# Interface mutations in a nanobody designed against glutamyl-tRNA amidotransferase

The starting design was a 124-residue nanobody (VHH) modelled against a largely helical surface of glutamyl-tRNA amidotransferase, with its third binding loop, CDR3, making most of the contacts.

Target sequence, possibly a single domain: MLRDTFANTLKDALKARDARRTSTVRLIQAAVKDRDIANRGVGKDPVSDEDIMQILTKMVKQREESATIYEGAGRPELAAQEREEIVIIKEFMPEEIPAEKVRELCQAVISETGASGLRDMGKCMNALKERYPGQIDFAKASGVVKDLLK

Starting design: QVQLQESGGGLVQPGGSLRLSCAASGFTISDADVSWVRQAPGEGREWVSGISAYGDITDYADSVKGRFTIARDNVKNTLYLLMDSLKSDDTAVYYCAKGPPGFTRPILQFIDSWGQGTQVTVSS

Backbone model:
């Protein structure tokens, strides 16, 4: 379970005195706990490993945006910190599916869901998110699905 | 409903000290990433300090490092900013801010919730 992996990684990072890894894993645990509390407030179960993967994906995307903003503001040292944290977060995520394979997967999902037009985008994207959490850039995949459904 | 209420601002002489408080309601402060952000007259908002939800990781803007200390009291559900060696440049409205999850030093566009602010004026 990813929660156990985070706890073990934190222990190892503390022993190694790896401050960046320690702080990054603690931020992951805080984000997971925040979602658990939100779920409890609406009667949902604690987040699953699949939900955690979506949390990690969001953390990466927000850090990519932050790094771009810091570079544009003349703060490359802060952009570098964001990128270092991205590397650490991605260690808990599966390898990204290559772009050429993403197109094949989008076509398969379109075929399997019976999607025929842009009104079916939602069910295609939901199927991709359920099957490949953390493996696909879903913003880019939505563009591919849109092109295929034209 | 998430609410943040700042207090403890005021007029202080250069070299003086203040402690700002931010009472949180609608969430447990120990479960959130929270920050102090300030806005000097005629300026944009500047992130000052943050504390993580988990494990008490803190960070500070270079302009306040060594002079300010962020802390929280989980029993009182309150965030603090202890300000020492105050300068005229520290004159600003100070805001408490919640989120986003997973950041100690957030980009301000990502902040989920803001307090109303408390005025700090440093002048002789």
């Amino acid at each position: 379970m990813l929660r156990d992996t985070f706890a073990n990684t934190l222990k190892d990072a503390l022993k190694a005195r790896d401050a960046r890894r320690t702080s990054t894993v603690r931020l992951i645990q805080a984000a997971v706990k925040d979602r658990d509390i939100a779920n409890r407030g609406v009667g949902k179960d604690p987040v699953s490993d699949e939900d955690i993967m979506q949390i990690l994906t969001k953390m990466v995307k927000q850090r990519e945006e932050s790094a771009t903003i810091y570079e544009g503001a003349g703060r490359p040292e802060l952009a570098a910190q964001e990128r270092e944290e991205i590397v650490i977060i991605k260690e808990f995520m599966p390898e990204e599916i290559p772009a050429e394979k993403v197109r094949e997967l989008c076509q398969a999902v379109i075929s399997e869901t019976g999607a025929s037009g842009l009104r079916d985008m939602g069910k295609c994207m939901n199927a991709l998110k359920e099957r490949y959490p953390g493996q696909i850039d879903f913003a880019k995949a939505s563009g591919v699905v849109k092109d295929l459904l034209k | 409903q998430v609410q943040l209420q700042e207090s403890g601002g005021g007029l202080v002489q250069p070299g003086g000290s203040l402690r700002l408080s931010c009472a949180a309601s609608g969430f447990t402060i120990s479960d959130a990433d929270v920050s102090w952000v300030r806005q000097a007259p005629g300026e944009g908002r500047e992130w000052v300090s943050g504390i993580s939800a988990y494990g008490d990781i803190t960070d500070y803007a270079d302009s306040v490092k060594g002079r300010f200390t962020i802390a929280r009291d989980n029993v009182k559900n309150t965030l603090y900013l202890l300000m020492d060696s105050l300068k005229s440049d520290d004159t600003a409205v100070y805001y408490c801010a919640k989120g986003p999850p997973g950041f100690t030093r957030p980009i301000l566009q990502f902040i989920d919730s803001w307090g109303q602010g408390t005025q700090v004026t440093v002048s002789s």

Residues were numbered sequentially along each chain, not by an antibody scheme. In the binder's CDR1, Asp31 lay against target Ile37. In CDR2, Tyr54 met target Ala30, and Ile57 met Ser23 and Arg26. CDR3 stretched from target Asp34 across the helix bearing Gln62 to Tyr70, and on to Leu78. All structures and effects on binding were computed, not measured, and reflect how a structure prediction model judged the interface.

## The CDR3 contact at target Leu78

The first mutant, R105P, replaced a binder arginine that rested on target Leu78. Predicted affinity fell relative to the start. No reliable pose emerged; proline may have cost side-chain packing or constrained the loop unfavorably.

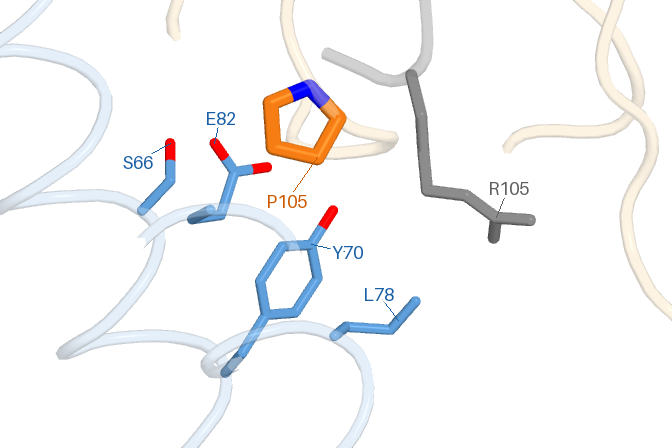
R105P overlaid on the earlier pose, with the old side chain gray, the new one orange, and target Ser66, Tyr70, Leu78 and Glu82 blue. In every panel, a dashed line is a polar contact in that particular model; the text goes by what most predictions agree on, which may be fewer bonds.

R105K exchanged the same arginine beside target Leu78 for another long, positive residue. It came out behind the start in the prediction. Its placement was uncertain, but the result suggested that charge alone could not stand in for arginine's reach and flat guanidinium group.

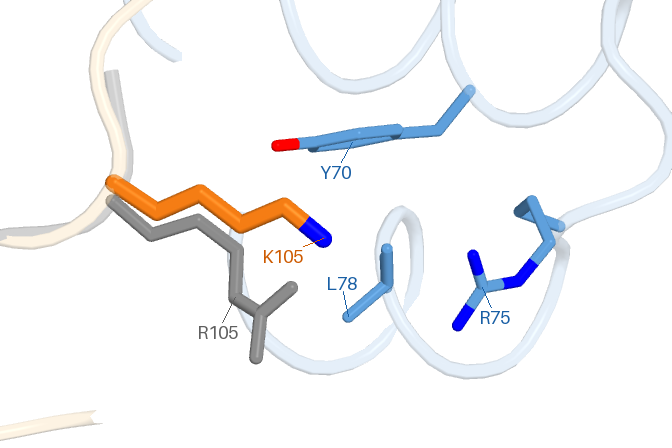
R105K overlaid on the earlier pose, near target Tyr70, Arg75 and Leu78.

## Aromatic and aliphatic contacts on the helices

Y54F removed the hydroxyl from the binder tyrosine touching target Ala30. Predicted affinity was essentially unchanged, and the mutation was not kept. Phe54 contacted target Ala30 and Lys33, while binder Asp56 gained packing and a salt bridge with target Arg26. The ring apparently sufficed in this background, although the added contacts brought no evident benefit.

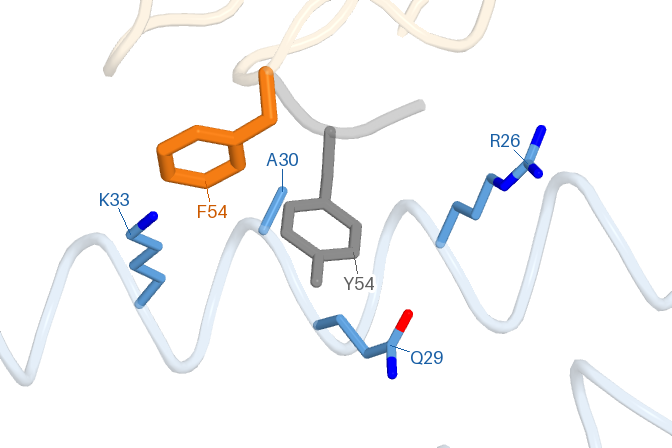
Y54F with target Arg26, Gln29, Ala30 and Lys33.

The next mutant combined D33S, at a CDR1 position without persistent target contact, and F103Y, at a CDR3 ring lying against target Gln62 and Arg63. Predicted affinity rose, making this the best design so far. Tyr103 kept the packing and added a hydrogen bond to Gln62, Ser33 made no steady contact, and binder Ile107 lost touch with target Ile69. This comparison could not separate the new bond from an indirect effect of serine.

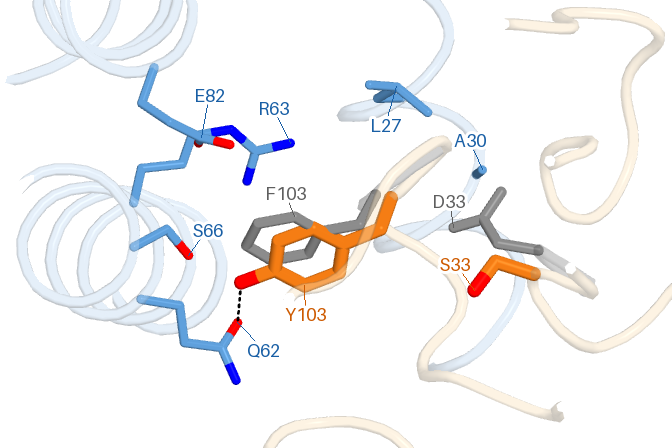
F103Y and D33S with target Leu27, Ala30, Gln62, Arg63 and Ser66.

D31H and I107V were then added together. Binder Asp31 by now only grazed target Asp34, while Ile107 sat on target Ser66 and Tyr70. The pair came out ahead in the prediction and was carried forward. His31 remained marginal, whereas Val107 contacted Ile69 as well as Ser66 and Tyr70. The shorter hydrophobic side chain may have fitted the helix more closely, but neither mutation was tested alone.

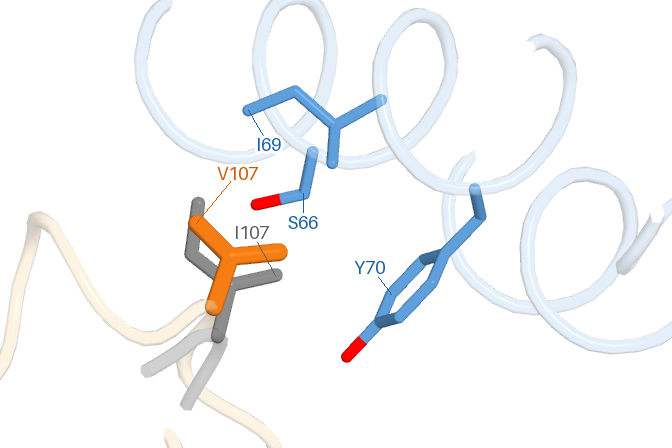
I107V with target Ser66, Ile69 and Tyr70.

Y103D and V107Q altered binder Tyr103, which now touched only target Arg63, and the valine on target Ser66, Ile69 and Tyr70. Against the best design so far, predicted affinity fell sharply. No dependable pose was obtained. Aspartate could in principle pair with arginine, but the loss of aromatic and aliphatic packing probably outweighed any attraction.

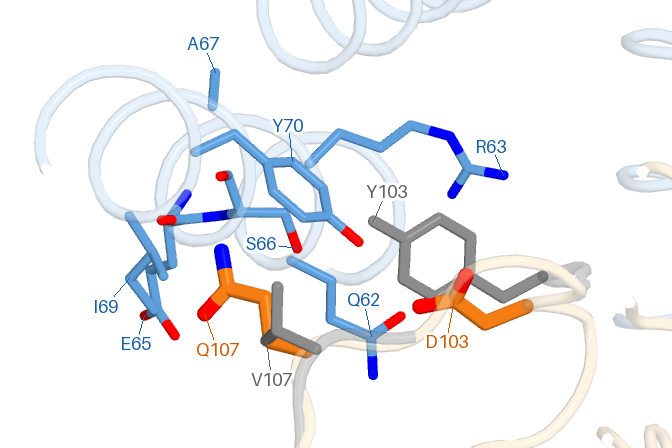
Y103D and V107Q overlaid on the earlier pose, near target Gln62, Arg63, Ser66, Ile69 and Tyr70.

## CDR2 and the middle of CDR3

D56Y changed a binder residue that brushed target Arg26, and the accompanying G102V changed a glycine whose backbone hydrogen-bonded to target Arg63. This mutant came out far behind in the prediction and could not be placed reliably. A β-branched valine might have distorted the backbone, or tyrosine might have forfeited attraction to Arg26.

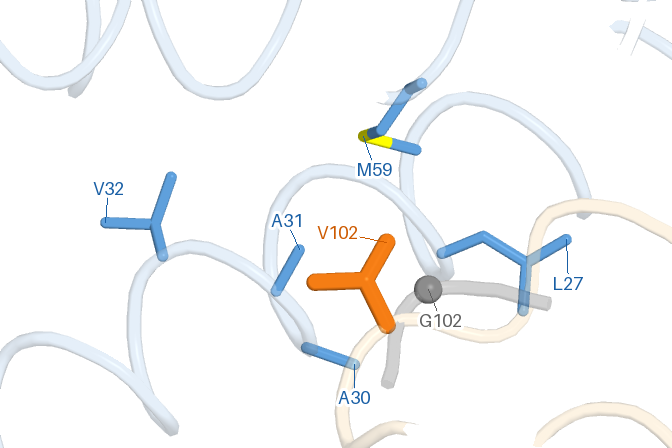
G102V overlaid on the earlier pose, near target Leu27, Ala30, Ala31 and Met59.

V107S put a small polar residue in place of the binder valine contacting target Ser66, Ile69 and Tyr70. A large fall in predicted affinity followed. The pose was unresolved, but serine plausibly offered too little surface to cover the isoleucine and tyrosine.

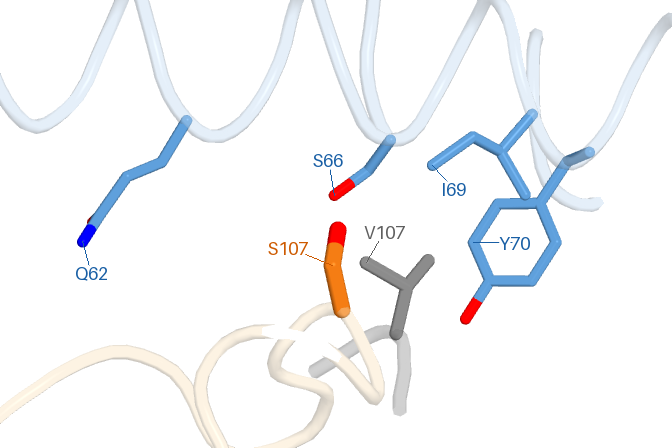
V107S overlaid on the earlier pose, near target Gln62, Ser66, Ile69 and Tyr70.

Y54V was paired with R105H. In the best design so far, binder Tyr54 lay along target Ala30, Lys33, Asp34 and Ile37 and hydrogen-bonded to Asp34, while Arg105 still met target Leu78. The prediction put the mutant far behind, with no trustworthy pose. Both replacements were shorter, and either could have failed to reach its partners.

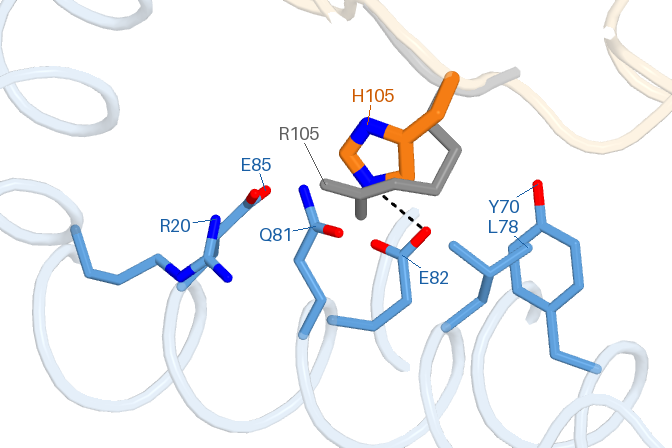
R105H with target Tyr70, Leu78, Gln81 and Glu82.

R105G and Q109E changed the binder residues touching target Leu78 and Ile69, respectively. Predicted affinity fell steeply, and the binding geometry was uncertain. Glycine removed a side chain and may have loosened the loop, while glutamate may have been poorly suited to a hydrophobic neighbor.

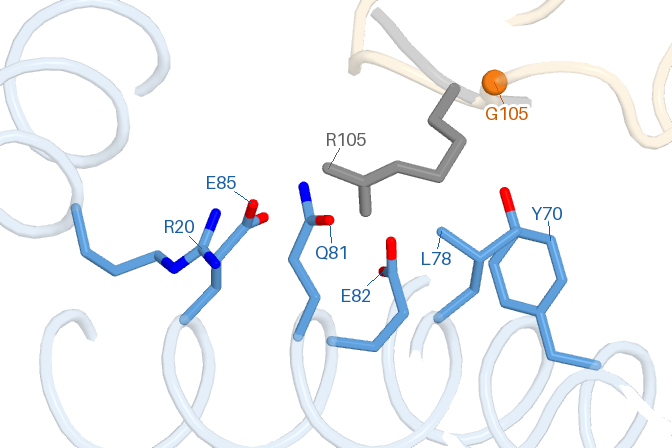
R105G with target Tyr70, Leu78, Glu82 and Glu85.

## Contacts around target Asp34

P101L and G102T replaced adjacent binder residues, the proline against target Asp34 and the glycine bonded to target Arg63. The double mutant finished far behind in the prediction. It had no well-defined pose; exchanging a rigid proline and a flexible glycine together may have reshaped this stretch of CDR3.

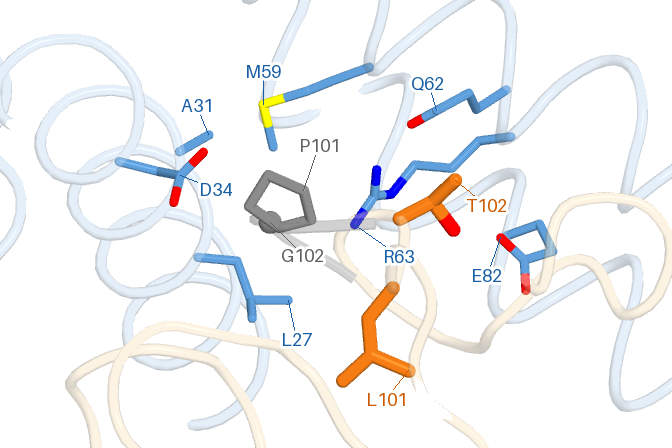
P101L and G102T overlaid on the earlier pose, near target Ala31, Asp34, Met59 and Arg63.

P101D changed only the proline next to target Asp34. Predicted affinity fell by a wide margin. Binder Asp101 brought its negative charge close to that of Asp34, and binder Phe110 traded its contact with target Gln62 for one with Ile69. Repulsion probably compounded the loss of the proline ring.

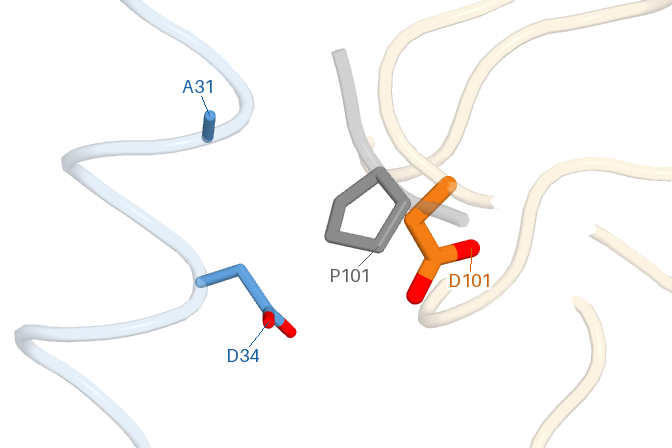
P101D with target Ala31 and Asp34.

P101R introduced a positive residue at the same contact with target Asp34. It too came out far behind in the prediction, and yielded no credible pose. Since both charges fared poorly, proline's compact shape and backbone constraint seemed more important than charge pairing.

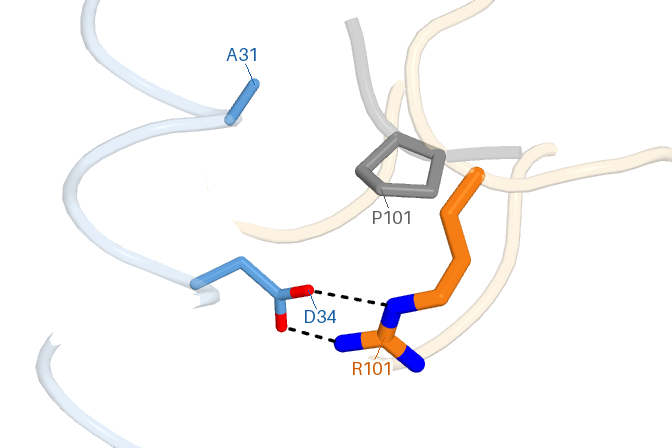
P101R with target Ala31 and Asp34.

Y54K replaced the binder ring that spanned target Ala30, Lys33, Asp34 and Ile37. Predicted affinity dropped heavily, and contacts could not be assigned. Together with the earlier tolerance of phenylalanine, this suggested that the helix favored a broad aromatic face over a flexible, charged chain.

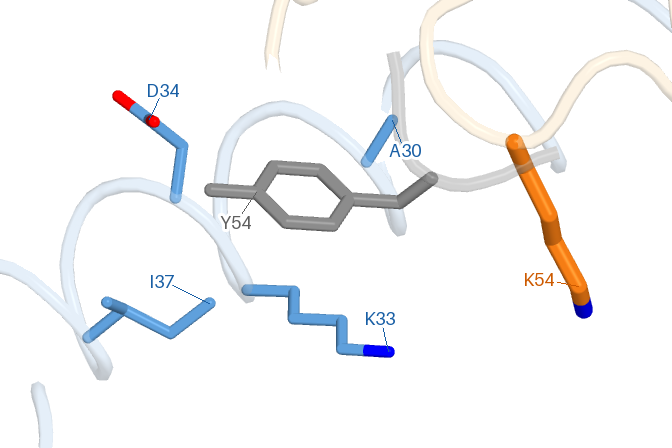
Y54K with target Ala30, Lys33, Asp34 and Ile37.

## CDR3 across target Gln62 and its surroundings

Y103F restored the starting residue where binder Tyr103 rested on target Arg63. Predicted affinity rose, and this mutant became the best design so far. Phe103 contacted both Gln62 and Arg63. The tyrosine had already lost its bond to Gln62, so its hydroxyl may have been shedding water without compensation. The result also hinted that D33S had contributed to the earlier gain, although the backgrounds differed.

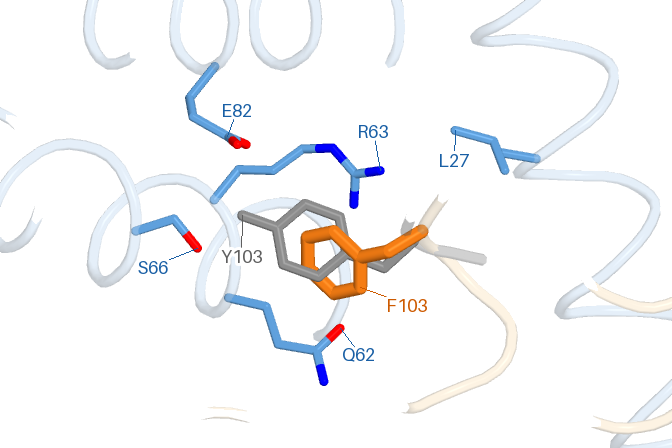
Y103F with target Leu27, Gln62, Arg63, Ser66 and Glu82.

P101A and R105Y replaced the binder proline at target Asp34 and the arginine at target Leu78, which now also lay near the like-charged target Arg75. The prediction placed this mutant far behind the best design so far. No reliable pose was found, and any relief of repulsion was presumably outweighed by altered loop shape or packing.

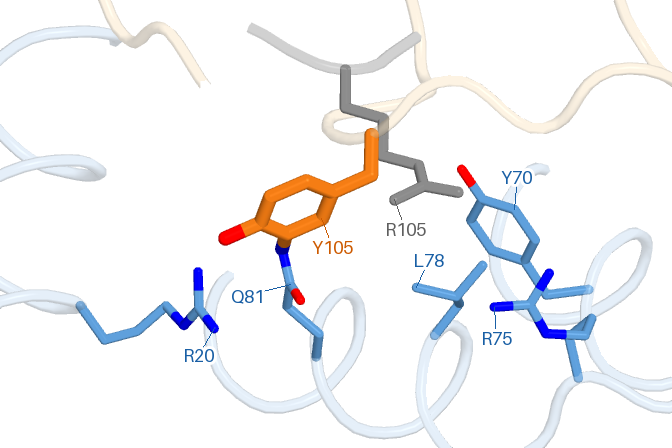
R105Y with target Tyr70, Arg75, Leu78 and Gln81.

G102E and V107H changed the binder glycine bonded to target Arg63 and the valine on target Ser66, Ile69 and Tyr70. Predicted affinity stayed about level, and the pair was not adopted. Glu102 preserved the backbone bond, formed a salt bridge with target Lys58, lay against Met59 and Gln62, and hydrogen-bonded to Gln62. His107 kept Ile69 and Tyr70 but lost Ser66, and binder Gln109 left Ile69. Gains and losses may have cancelled, and glycine was evidently not indispensable.

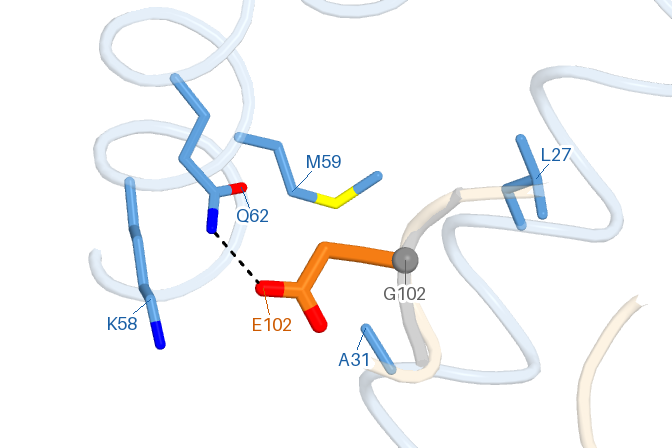
G102E with target Leu27, Ala31, Lys58, Met59 and Gln62.

## The interface as a whole

The best design overall was the Y103F mutant, which differed from the start by D31H, D33S and I107V. It came out far ahead of the start in the prediction, with a confidently modelled interface.

Final design: QVQLQESGGGLVQPGGSLRLSCAASGFTISHASVSWVRQAPGEGREWVSGISAYGDITDYADSVKGRFTIARDNVKNTLYLLMDSLKSDDTAVYYCAKGPPGFTRPVLQFIDSWGQGTQVTVSS

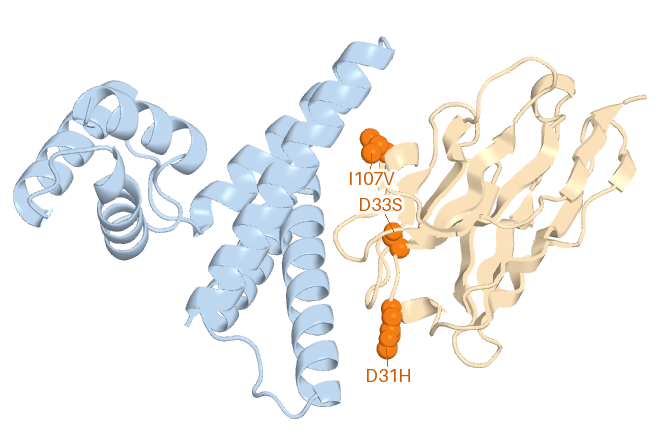
The final complex, with the target pale blue, the binder pale orange, and side chains differing from the start as orange spheres.

The predictions favored an interface carried by CDR2 and CDR3; the retained CDR1 residues, His31 and Ser33, had no clear contact role. In CDR2, they favored an aromatic residue at position 54 along target Ala30 to Ile37. Beside it, binder Asp56 formed a salt bridge with target Arg26, and Ile57, which was never varied, covered target Ser23, Arg26 and Leu27.

In CDR3, the preferred arrangement was Pro101 against target Asp34, a backbone hydrogen bond from position 102 to target Arg63, and Phe103 over target Gln62 and Arg63. Arg105 on target Leu78 was preferred to every replacement tried, despite nearby target Arg75. Position 107 appeared to need enough surface to cover target Ile69 and Tyr70, as valine had, while binder Gln109 and Phe110 completed the packing along that helix.

The predictions argued against charged residues at binder position 101, lysine at 54, serine at 107 and replacement of Arg105. Aspartate at 103 and β-branched residues at 102 also looked unfavorable, although they were tested only in double mutants.